# Covering the paired-helix face of a PVC-group four-helix bundle with a four-helix minibinder

The binder covers a face made mostly by two of the target's helices, with the start of the chain and a short loop at its edges. The target is a four-helix bundle protein from the PVC group of bacteria, and the sequence here may be one domain of it. The binder is a 91-residue minibinder that lays its first and last helices on this face, with a smaller contribution from its second.

Target sequence: MDLAQLVYQLTNTFPVDERFTLTSQLRRCATSIPSNIAEGQGRYSQPDFKRFLSIAHGSVRELETQILLAERLGYLEDQAVKQSLDLAAEAGRLIRGLANSIKTA

Starting design, the first baseline: MSEEERRRRRLEELRERLEWKVPMVRGVIKEMPDDPEKVRANERYIRILERALAEEDIDVEALRREIEVYRREMRSYGPFAKILLAALGRL

Backbone model:
């Protein structure tokens, strides 16, 4: 189960009032991560790939912030917060490793 | 363009893609100091690529089979694999 699938599962329990706000924002961030990596890889250009990796990393950071907001609002329990933040951190480490392998001037 | 020239150009394009993947995987390994199973799988993948790059004439079908074994192994690691395999692409 990947990060996006977990986020969809967790946000299914959010109040309906959040359907077009926090729920939508969390799902968008979570799907943006793999989408930007695939887009960057398809360009076959190291500078472009590094740009898309930077965008994907920003989505990881935004997702982490929104998970913490959901916790403060009472929408997520401690176990769900820990599970989702652990997966986000792993994604961030992978993206950082890929990006650091690409040298720019 | 002759058939030999087309084959040679395809081989050079393949070499360039393989050379691009090696440093990416090395970068990923540096971010996994506490995950020896994933480190070893990715070190094995690097050795597969480096052996292919050392060949004057790459056996593309043998390489594809080795990479598919790696990709299946990585899928067994769950969500970690999806991001990595997307970044590496196919052969």
């Amino acid at each position: 189960m990947d990060l996006a699938q977990l986020v969809y599962q967790l946000t299914n329990t959010f109040p309906v009032d959040e359907r077009f706000t926090l729920t939508s924002q969390l799902r968008r961030c979570a799907t943006s991560i793999p989408s930007n990596i695939a887009e960057g890889q398809g360009r076959y250009s190291q500078p472009d790939f590094k740009r898309f990796l930077s965008i994907a990393h920003g989505s990881v950071r935004e997702l982490e912030t929104q998970i913490l907001l959901a916790e403060r609002l009472g929408y997520l329990e401690d176990q769900a917060v820990k599970q989702s933040l652990d997966l986000a951190a792993e994604a961030g480490r992978l993206i950082r490793g890929l990006a650091n392998s690409i040298k720019t001037a | 363009m002759s058939e030999e020239e087309r084959r040679r150009r395809r081989l050079e394009e393949l070499r360039e893609r393989l050379e691009w993947k090696v440093p990416m995987v090395r970068g990923v390994i540096k971010e996994m100091p506490d995950d020896p199973e994933k480190v070893r799988a990715n070190e094995r993948y690097i050795r597969i690529l480096e052996r292919a790059l050392a060949e004057e004439d790459i056996d593309v079908e043998a390489l594809r089979r080795e990479i598919e074994v790696y990709r299946r192994e990585m899928r067994s690691y769950g969500p970690f694999a999806k991001i990595l395999l997307a970044a590496l692409g196919r052969l």

The target surface is mixed. Its greasy part includes I33, P34, I37, F49, L94 and L98. Around this sit polar and charged groups: D2 near the chain start, Q41, Y44 and Q46 toward one end of the face, and E90, R93 and R96 along the last helix.

In the starting design, binder helix 1 places R17 and W20 near target Y44, M24 over F49 and L98, V28 on L98, and E31 among R93, R96 and G97. Binder K38, on helix 2, pairs with target E90. Binder helix 4 runs from P79, beside M1, D2 and L87, through F80, K82 and I83 to A87, which rests on L98.

Nothing here has been measured in a laboratory: the structures are computed, and each verdict on binding comes from how a structure prediction model rates the interface. Each variant is compared with the baseline, meaning the best design up to that point.

## 1. I83F and L88H

Both replacements are on binder helix 4. I83 sits in the greasy part of the interface, against target I33, A91 and L94. L88, near the end of the helix, makes only a light contact with target Q41.

Against the baseline, I83F with L88H likely loses on binding, by a wide margin. The baseline stays as it is. The model does not settle on a placement for this variant, so no new contacts can be read. One possible reason is that the larger F83 ring does not fit the space that I83 fills, but H88 changes at the same time and the two effects cannot be separated.

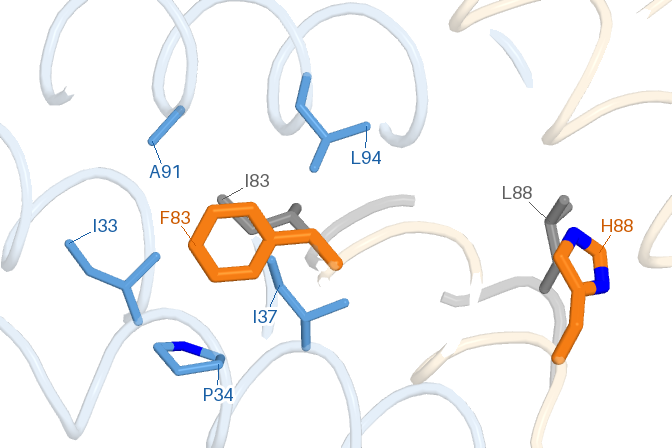
Close-up of I83F and L88H, with the old side chains in gray, the new ones in orange and target residues I33, P34, I37, A91 and L94 in blue. Only one of the repeated predictions is pictured each time, with dashes for its possible hydrogen bonds; the text follows the consensus of the predictions, so the two can differ.

## 2. I83T and A87L

I83 is replaced again, this time by a smaller, more polar residue. The second replacement enlarges A87, one turn further along helix 4, where the small alanine rests on target L98.

The I83T, A87L variant should bind the target less tightly than the baseline, which is therefore kept. The drop is plain, though not as large as in the previous variant. The new contacts are again unresolved. T83 offers less greasy surface to I33, A91 and L94, which may contribute, while L87 may be too bulky for its place.

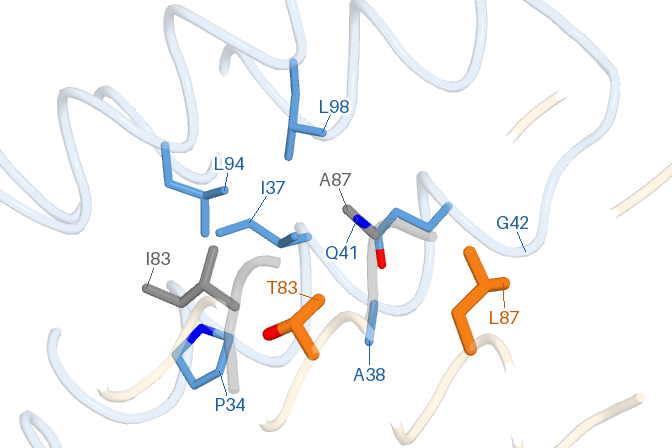
Close-up of I83T and A87L, with target residues P34, I37, A38, Q41, G42, L94 and L98.

## 3. E31D and A87E

E31, at the far end of binder helix 1, packs against target R93, R96 and G97 and forms a salt bridge with R96. E31D keeps the negative charge on a shorter side chain. A87E puts a charged residue where alanine touches target L98.

Under E31D with A87E, binding to the target is predicted to be much worse. The baseline does not change. No reliable interface is available for the variant. The shorter D31 may reach the arginines less well, and a charge facing L98 is also unfavorable, so neither replacement can be singled out.

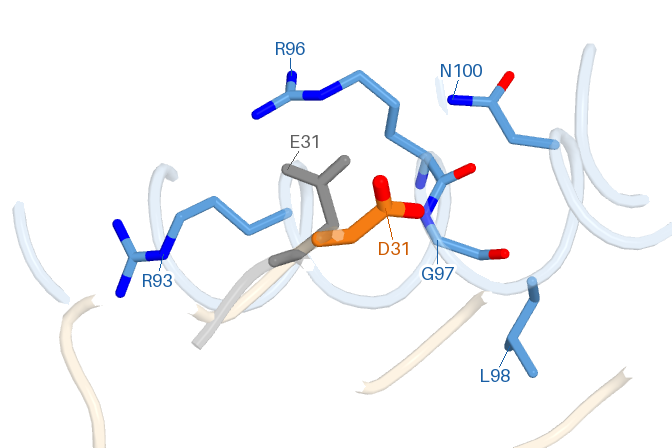
Close-up of E31D, with the variant laid onto the earlier design's pose and target residues R93, R96, G97, L98 and N100.

## 4. V28A and K38N

V28, on binder helix 1, packs on target L98. K38, on helix 2, forms a salt bridge with target E90. The replacements trim the first side chain and remove the charge from the second.

Against the baseline, V28A with K38N likely loses on binding, again heavily, and the baseline is retained. The model gives no dependable picture of the altered contacts. N38 cannot form the salt bridge with E90, and A28 has less surface to offer L98; either loss, or both, could matter.

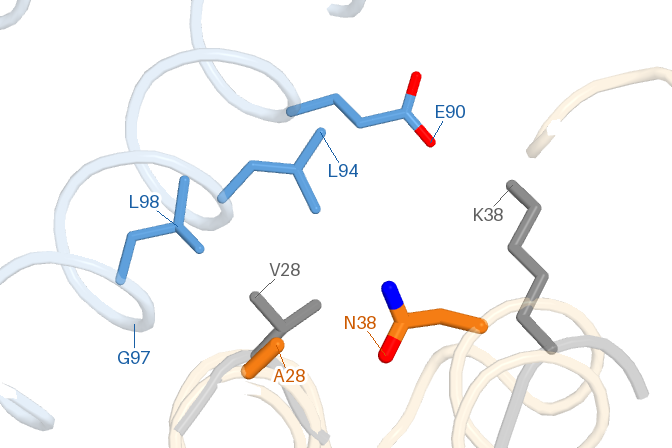
Close-up of V28A and K38N, with the variant laid onto the earlier design's pose and target residues E90, L94, G97 and L98.

## 5. E31D and A86E

E31D returns with a different partner. A86, on binder helix 4, lies close to target I37 and Q41 with only slight contact, and A86E gives it a longer, charged side chain.

The E31D, A86E variant should bind the target far less tightly than the baseline, which stays in place. Where the new side chains settle is uncertain. The result is consistent with D31 being too short for its arginine neighbors, though E86 also brings a charge close to greasy I37.

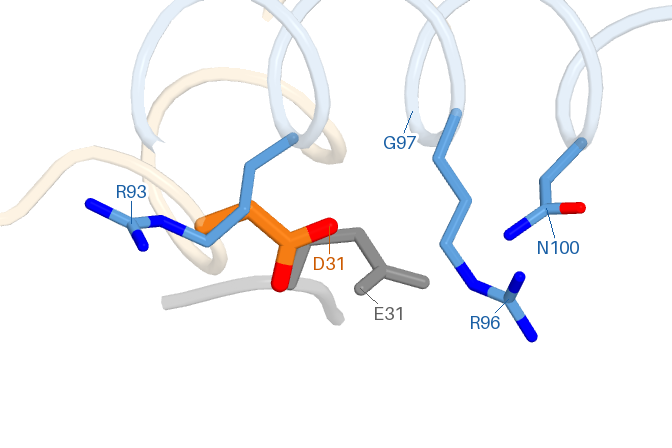
Close-up of E31D, with target residues R93, R96, G97 and N100.

## 6. E31Y and F80M

Here E31 gives way to a large, uncharged aromatic residue. F80, on binder helix 4, packs on target E90 and L94, and F80M exchanges its ring for a flexible chain.

Under E31Y with F80M, binding to the target is predicted to be much worse, and the baseline carries on unchanged. The contacts of Y31 and M80 cannot be assigned. Y31 lacks the negative charge that faces R96 in the baseline, a likely cost, but the loss of the F80 ring may contribute as well.

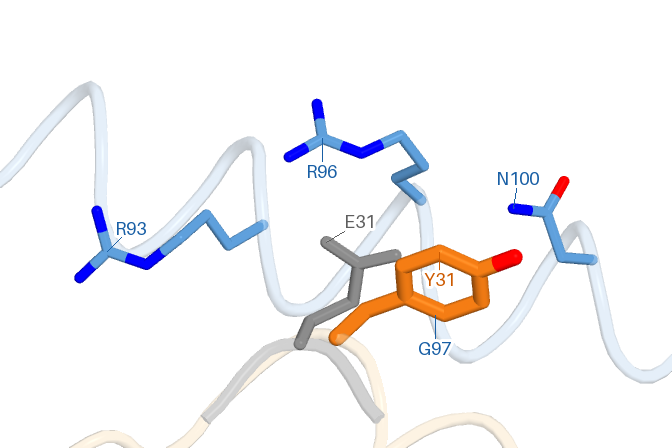
Close-up of E31Y, with the variant laid onto the earlier design's pose and target residues R93, R96, G97 and N100.

## 7. L88K and G89S

These neighboring replacements lie where binder helix 4 ends and the chain turns into a loop. Both L88 and G89 touch target Q41 only lightly. L88K introduces a positive charge, and G89S adds a small polar side chain.

Against the baseline, L88K with G89S likely loses on binding, by a large margin. The baseline is kept. Such faint starting contacts do not explain so large a drop, and the variant's own interface is not resolved. The cause stays open.

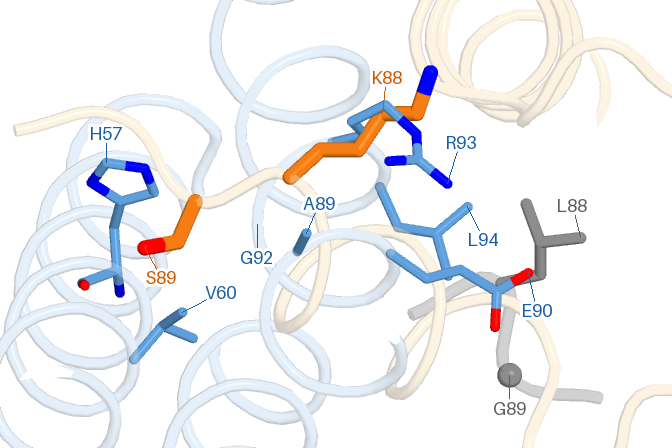
Close-up of G89S and L88K, with the variant laid onto the earlier design's pose and target residues H57, V60, A89, E90, G92, R93 and L94.

## 8. R17F and A86E

R17, near the start of the binder's contact surface, packs on target Y44. R17F replaces its long charged chain with an aromatic ring. A86E comes back as the partner, beside target I37 and Q41.

The R17F, A86E variant should bind the target far less tightly than the baseline, so the baseline holds. The model leaves the new arrangement undefined. A charged E86 near I37 is a plausible burden, as it is in variant 5, but the effect of F17 cannot be judged separately.

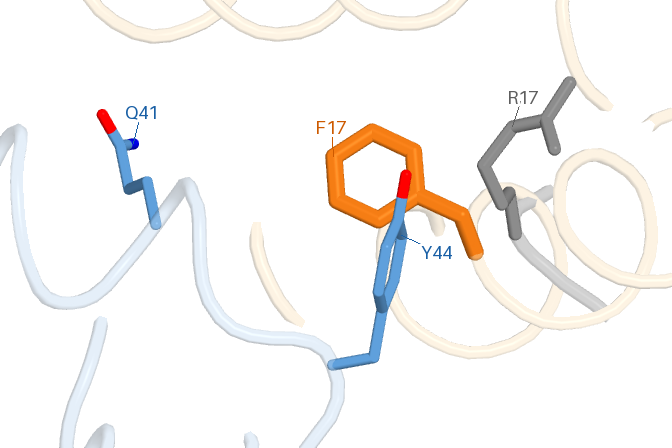
Close-up of R17F, with target residues Q41 and Y44.

## 9. P23N and K82M

P23, on binder helix 1, lightly touches target S101. K82, on helix 4, packs on target D2 and forms a salt bridge with it. K82M gives up that charge for a greasy, flexible side chain.

Under P23N with K82M, binding to the target is predicted to be better, and this variant becomes the new baseline. N23 keeps the light touch on S101, while M82 makes no steady contact with the target. The contacts therefore do not explain the gain; they suggest only that the salt bridge to D2 is dispensable here.

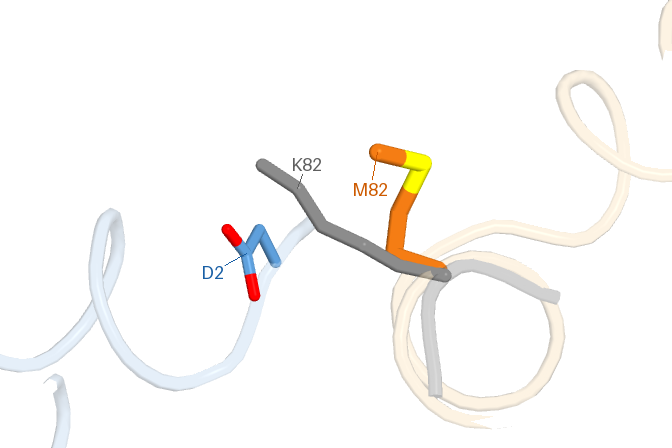
Close-up of K82M, with target residue D2.

## 10. M24W and P79T

M24, in the middle of binder helix 1, packs on target F49 and L98. P79, at the start of helix 4, packs on target M1 and D2. The replacements are a large aromatic residue and a small polar one.

Against the baseline, M24W with P79T likely wins on binding, by a wide margin, and is carried forward. W24 packs on Q41, F49 and I102 and hydrogen-bonds to Q46. T79 hydrogen-bonds to the backbone of L3 and packs on A91. Nearby, M82 now reaches D2 and P34 and I83 adds I37, while F80 loses E90. The broad, partly polar tryptophan probably suits this mixed patch, but T79 may share the credit.

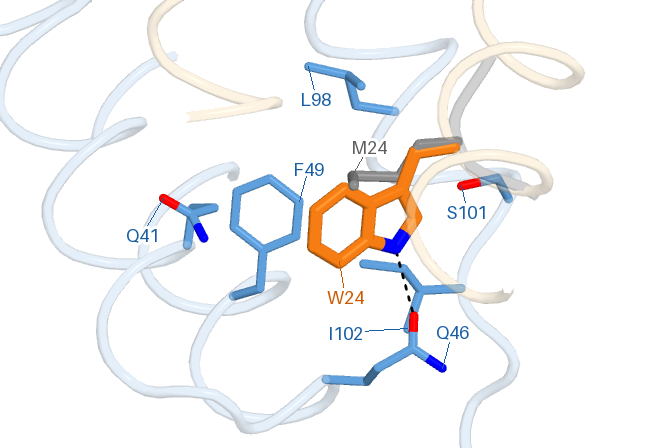
Close-up of M24W, with target residues Q41, Q46, F49, L98, S101 and I102.

## 11. W24Q and L88Q

W24 now packs on target Q41, F49 and I102 and hydrogen-bonds to Q46. W24Q keeps a polar group but drops the rings. L88Q makes the residue beside target Q41 polar.

The W24Q, L88Q variant should bind the target far less tightly than the baseline, which remains. Q24 packs on F49 and L98 but loses Q41, I102 and the hydrogen bond to Q46; Q88 still only grazes Q41. Elsewhere, T79 loses A91 and M82 loses D2 and P34. The smaller Q24 probably covers less of the patch, though L88Q may add to the drop.

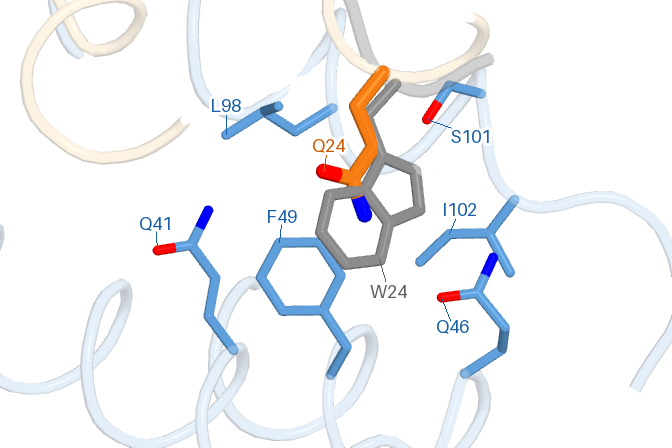
Close-up of W24Q, with target residues Q41, Q46, F49, L98, S101 and I102.

## 12. W24L and G89H

W24L tests a greasy but smaller side chain at the same place. G89H puts a ring at the end of binder helix 4, where glycine lightly touches target Q41.

Under W24L with G89H, binding to the target is predicted to be much worse, and the baseline is unchanged. L24 keeps F49 but loses Q41, I102 and the hydrogen bond to Q46. H89 gains packing on A38, which evidently does not compensate. Leucine's smaller size and lack of a hydrogen-bonding group fit the loss, with some doubt because G89 changes too.

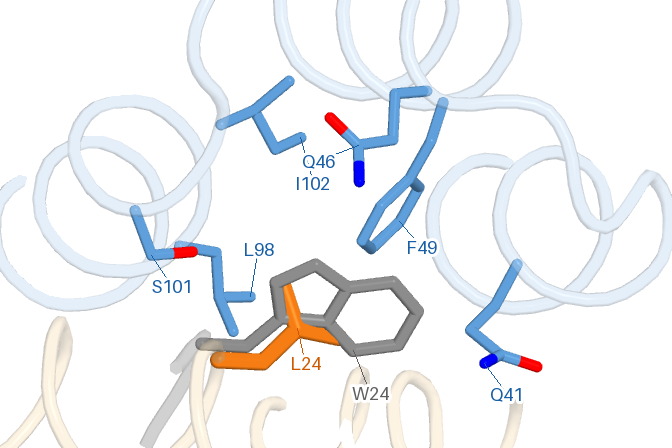
Close-up of W24L, with target residues Q41, Q46, F49, L98, S101 and I102.

## 13. E31R and T79L

E31R reverses the charge facing target R93 and R96. T79, which hydrogen-bonds to the backbone of target L3 and packs on A91, becomes a larger, greasy leucine.

Against the baseline, E31R with T79L likely loses on binding, and heavily, so the baseline stands. The variant's contacts remain unclear. R31 would face like charges, a probable penalty, while L79 cannot make the side-chain hydrogen bond to L3.

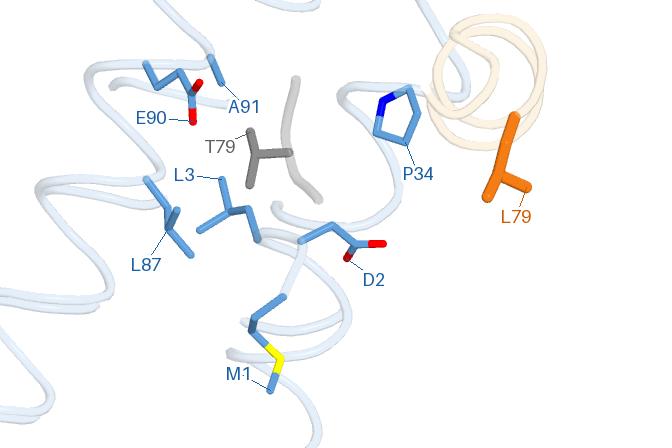
Close-up of T79L, with the variant laid onto the earlier design's pose and target residues M1, D2, L3, P34, L87, E90 and A91.

## 14. E31I and K38E

Both replacements alter salt bridges: E31 pairs with target R96, and K38 with target E90. E31I removes a charge, and K38E reverses one.

The E31I, K38E variant should bind the target far less tightly than the baseline, which is kept. No trustworthy contacts emerge for either new residue. I31 cannot pair with R96, and E38 would face the like charge of E90, so both changes plausibly hurt.

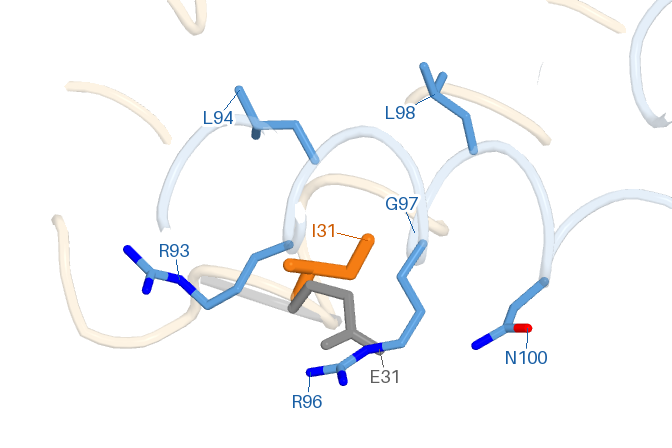
Close-up of E31I, with the variant laid onto the earlier design's pose and target residues R93, L94, R96, G97, L98 and N100.

## 15. E12R and A41L

E12 on binder helix 1 and A41 on helix 2 both lack steady contact with the target. E12R reverses a charge, and A41L enlarges a small greasy residue.

Under E12R with A41L, binding to the target is predicted to be better, and the variant becomes the baseline. Neither R12 nor L41 gains a steady target contact, so the interface offers no explanation. An effect within the binder itself is possible but not shown.

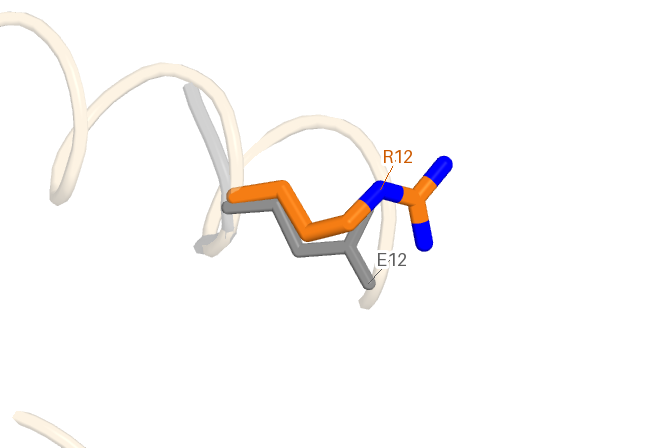
Close-up of E12R, with no target residue close enough to be drawn.

## 16. E31M and K38F

E31M offers a long but uncharged side chain to target R93, R96 and G97. K38F puts an aromatic ring where lysine pairs with target E90.

Against the baseline, E31M with K38F likely loses on binding, by a wide margin, and the baseline is not replaced. The new contacts cannot be pinned down. Both replacements remove a charge that pairs with the target, which probably accounts for at least part of the loss.

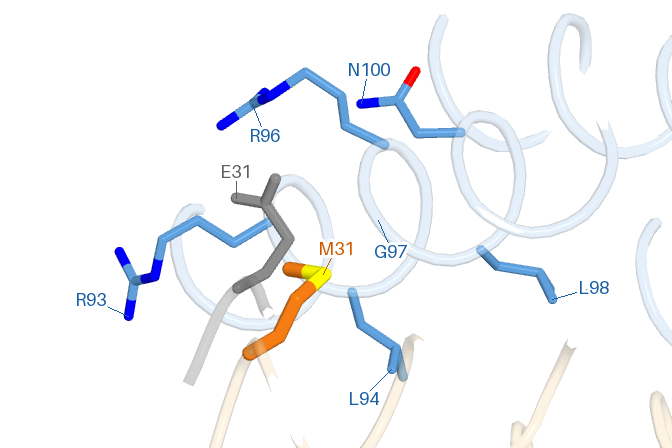
Close-up of E31M, with target residues R93, L94, R96, G97, L98 and N100.

## The final design and what this target wants

The best design overall is the baseline set by variant 15. It carries E12R, P23N, M24W, A41L, P79T and K82M, and is predicted to bind far better than the starting design.

Final design: MSEEERRRRRLRELRERLEWKVNWVRGVIKEMPDDPEKVRLNERYIRILERALAEEDIDVEALRREIEVYRREMRSYGTFAMILLAALGRL

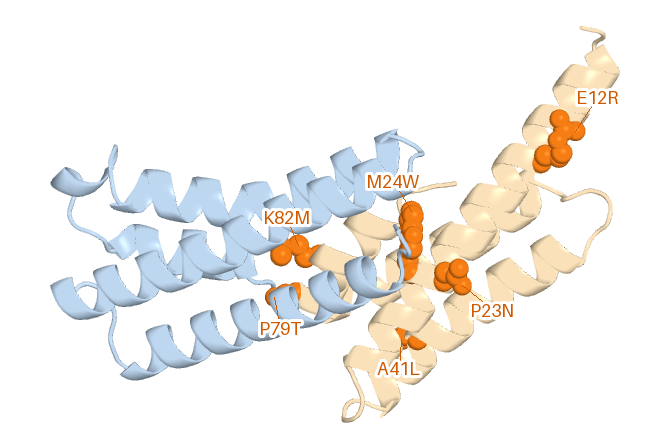
The whole final complex, with the target in pale blue, the binder in pale orange and the side chains that differ from the start as orange spheres.

The predictions favor a binder that matches the target's charges at one end of the face and covers its mixed patch broadly at the other. At position 31, they favor glutamate beside R93 and R96: aspartate, tyrosine, arginine, isoleucine and methionine all come out far worse, though always alongside another replacement. Charge alone seems insufficient, since aspartate has it, and so does length alone, since methionine has that. At position 38, lysine opposite E90 is likewise favored over asparagine, glutamate and phenylalanine, with the same caution.

At position 24, the predictions favor tryptophan, which spans Q41, F49 and I102 and bonds to Q46. Methionine, glutamine and leucine all belong to weaker predicted designs. Threonine at 79 accompanies tryptophan in the large gain, so its own share is unknown.

On helix 4, isoleucine at 83 suits the greasy surface around I37, A91 and L94 better than phenylalanine or threonine in the variants tried. The small alanines at 86 and 87 are best left small, and acidic replacements there are best avoided. L88 also looks worth keeping: histidine, lysine and glutamine all appear in losing variants, although its light contact does not explain why. Finally, not every salt bridge earns its place: methionine at 82 is part of an improved design despite giving up the pairing with D2.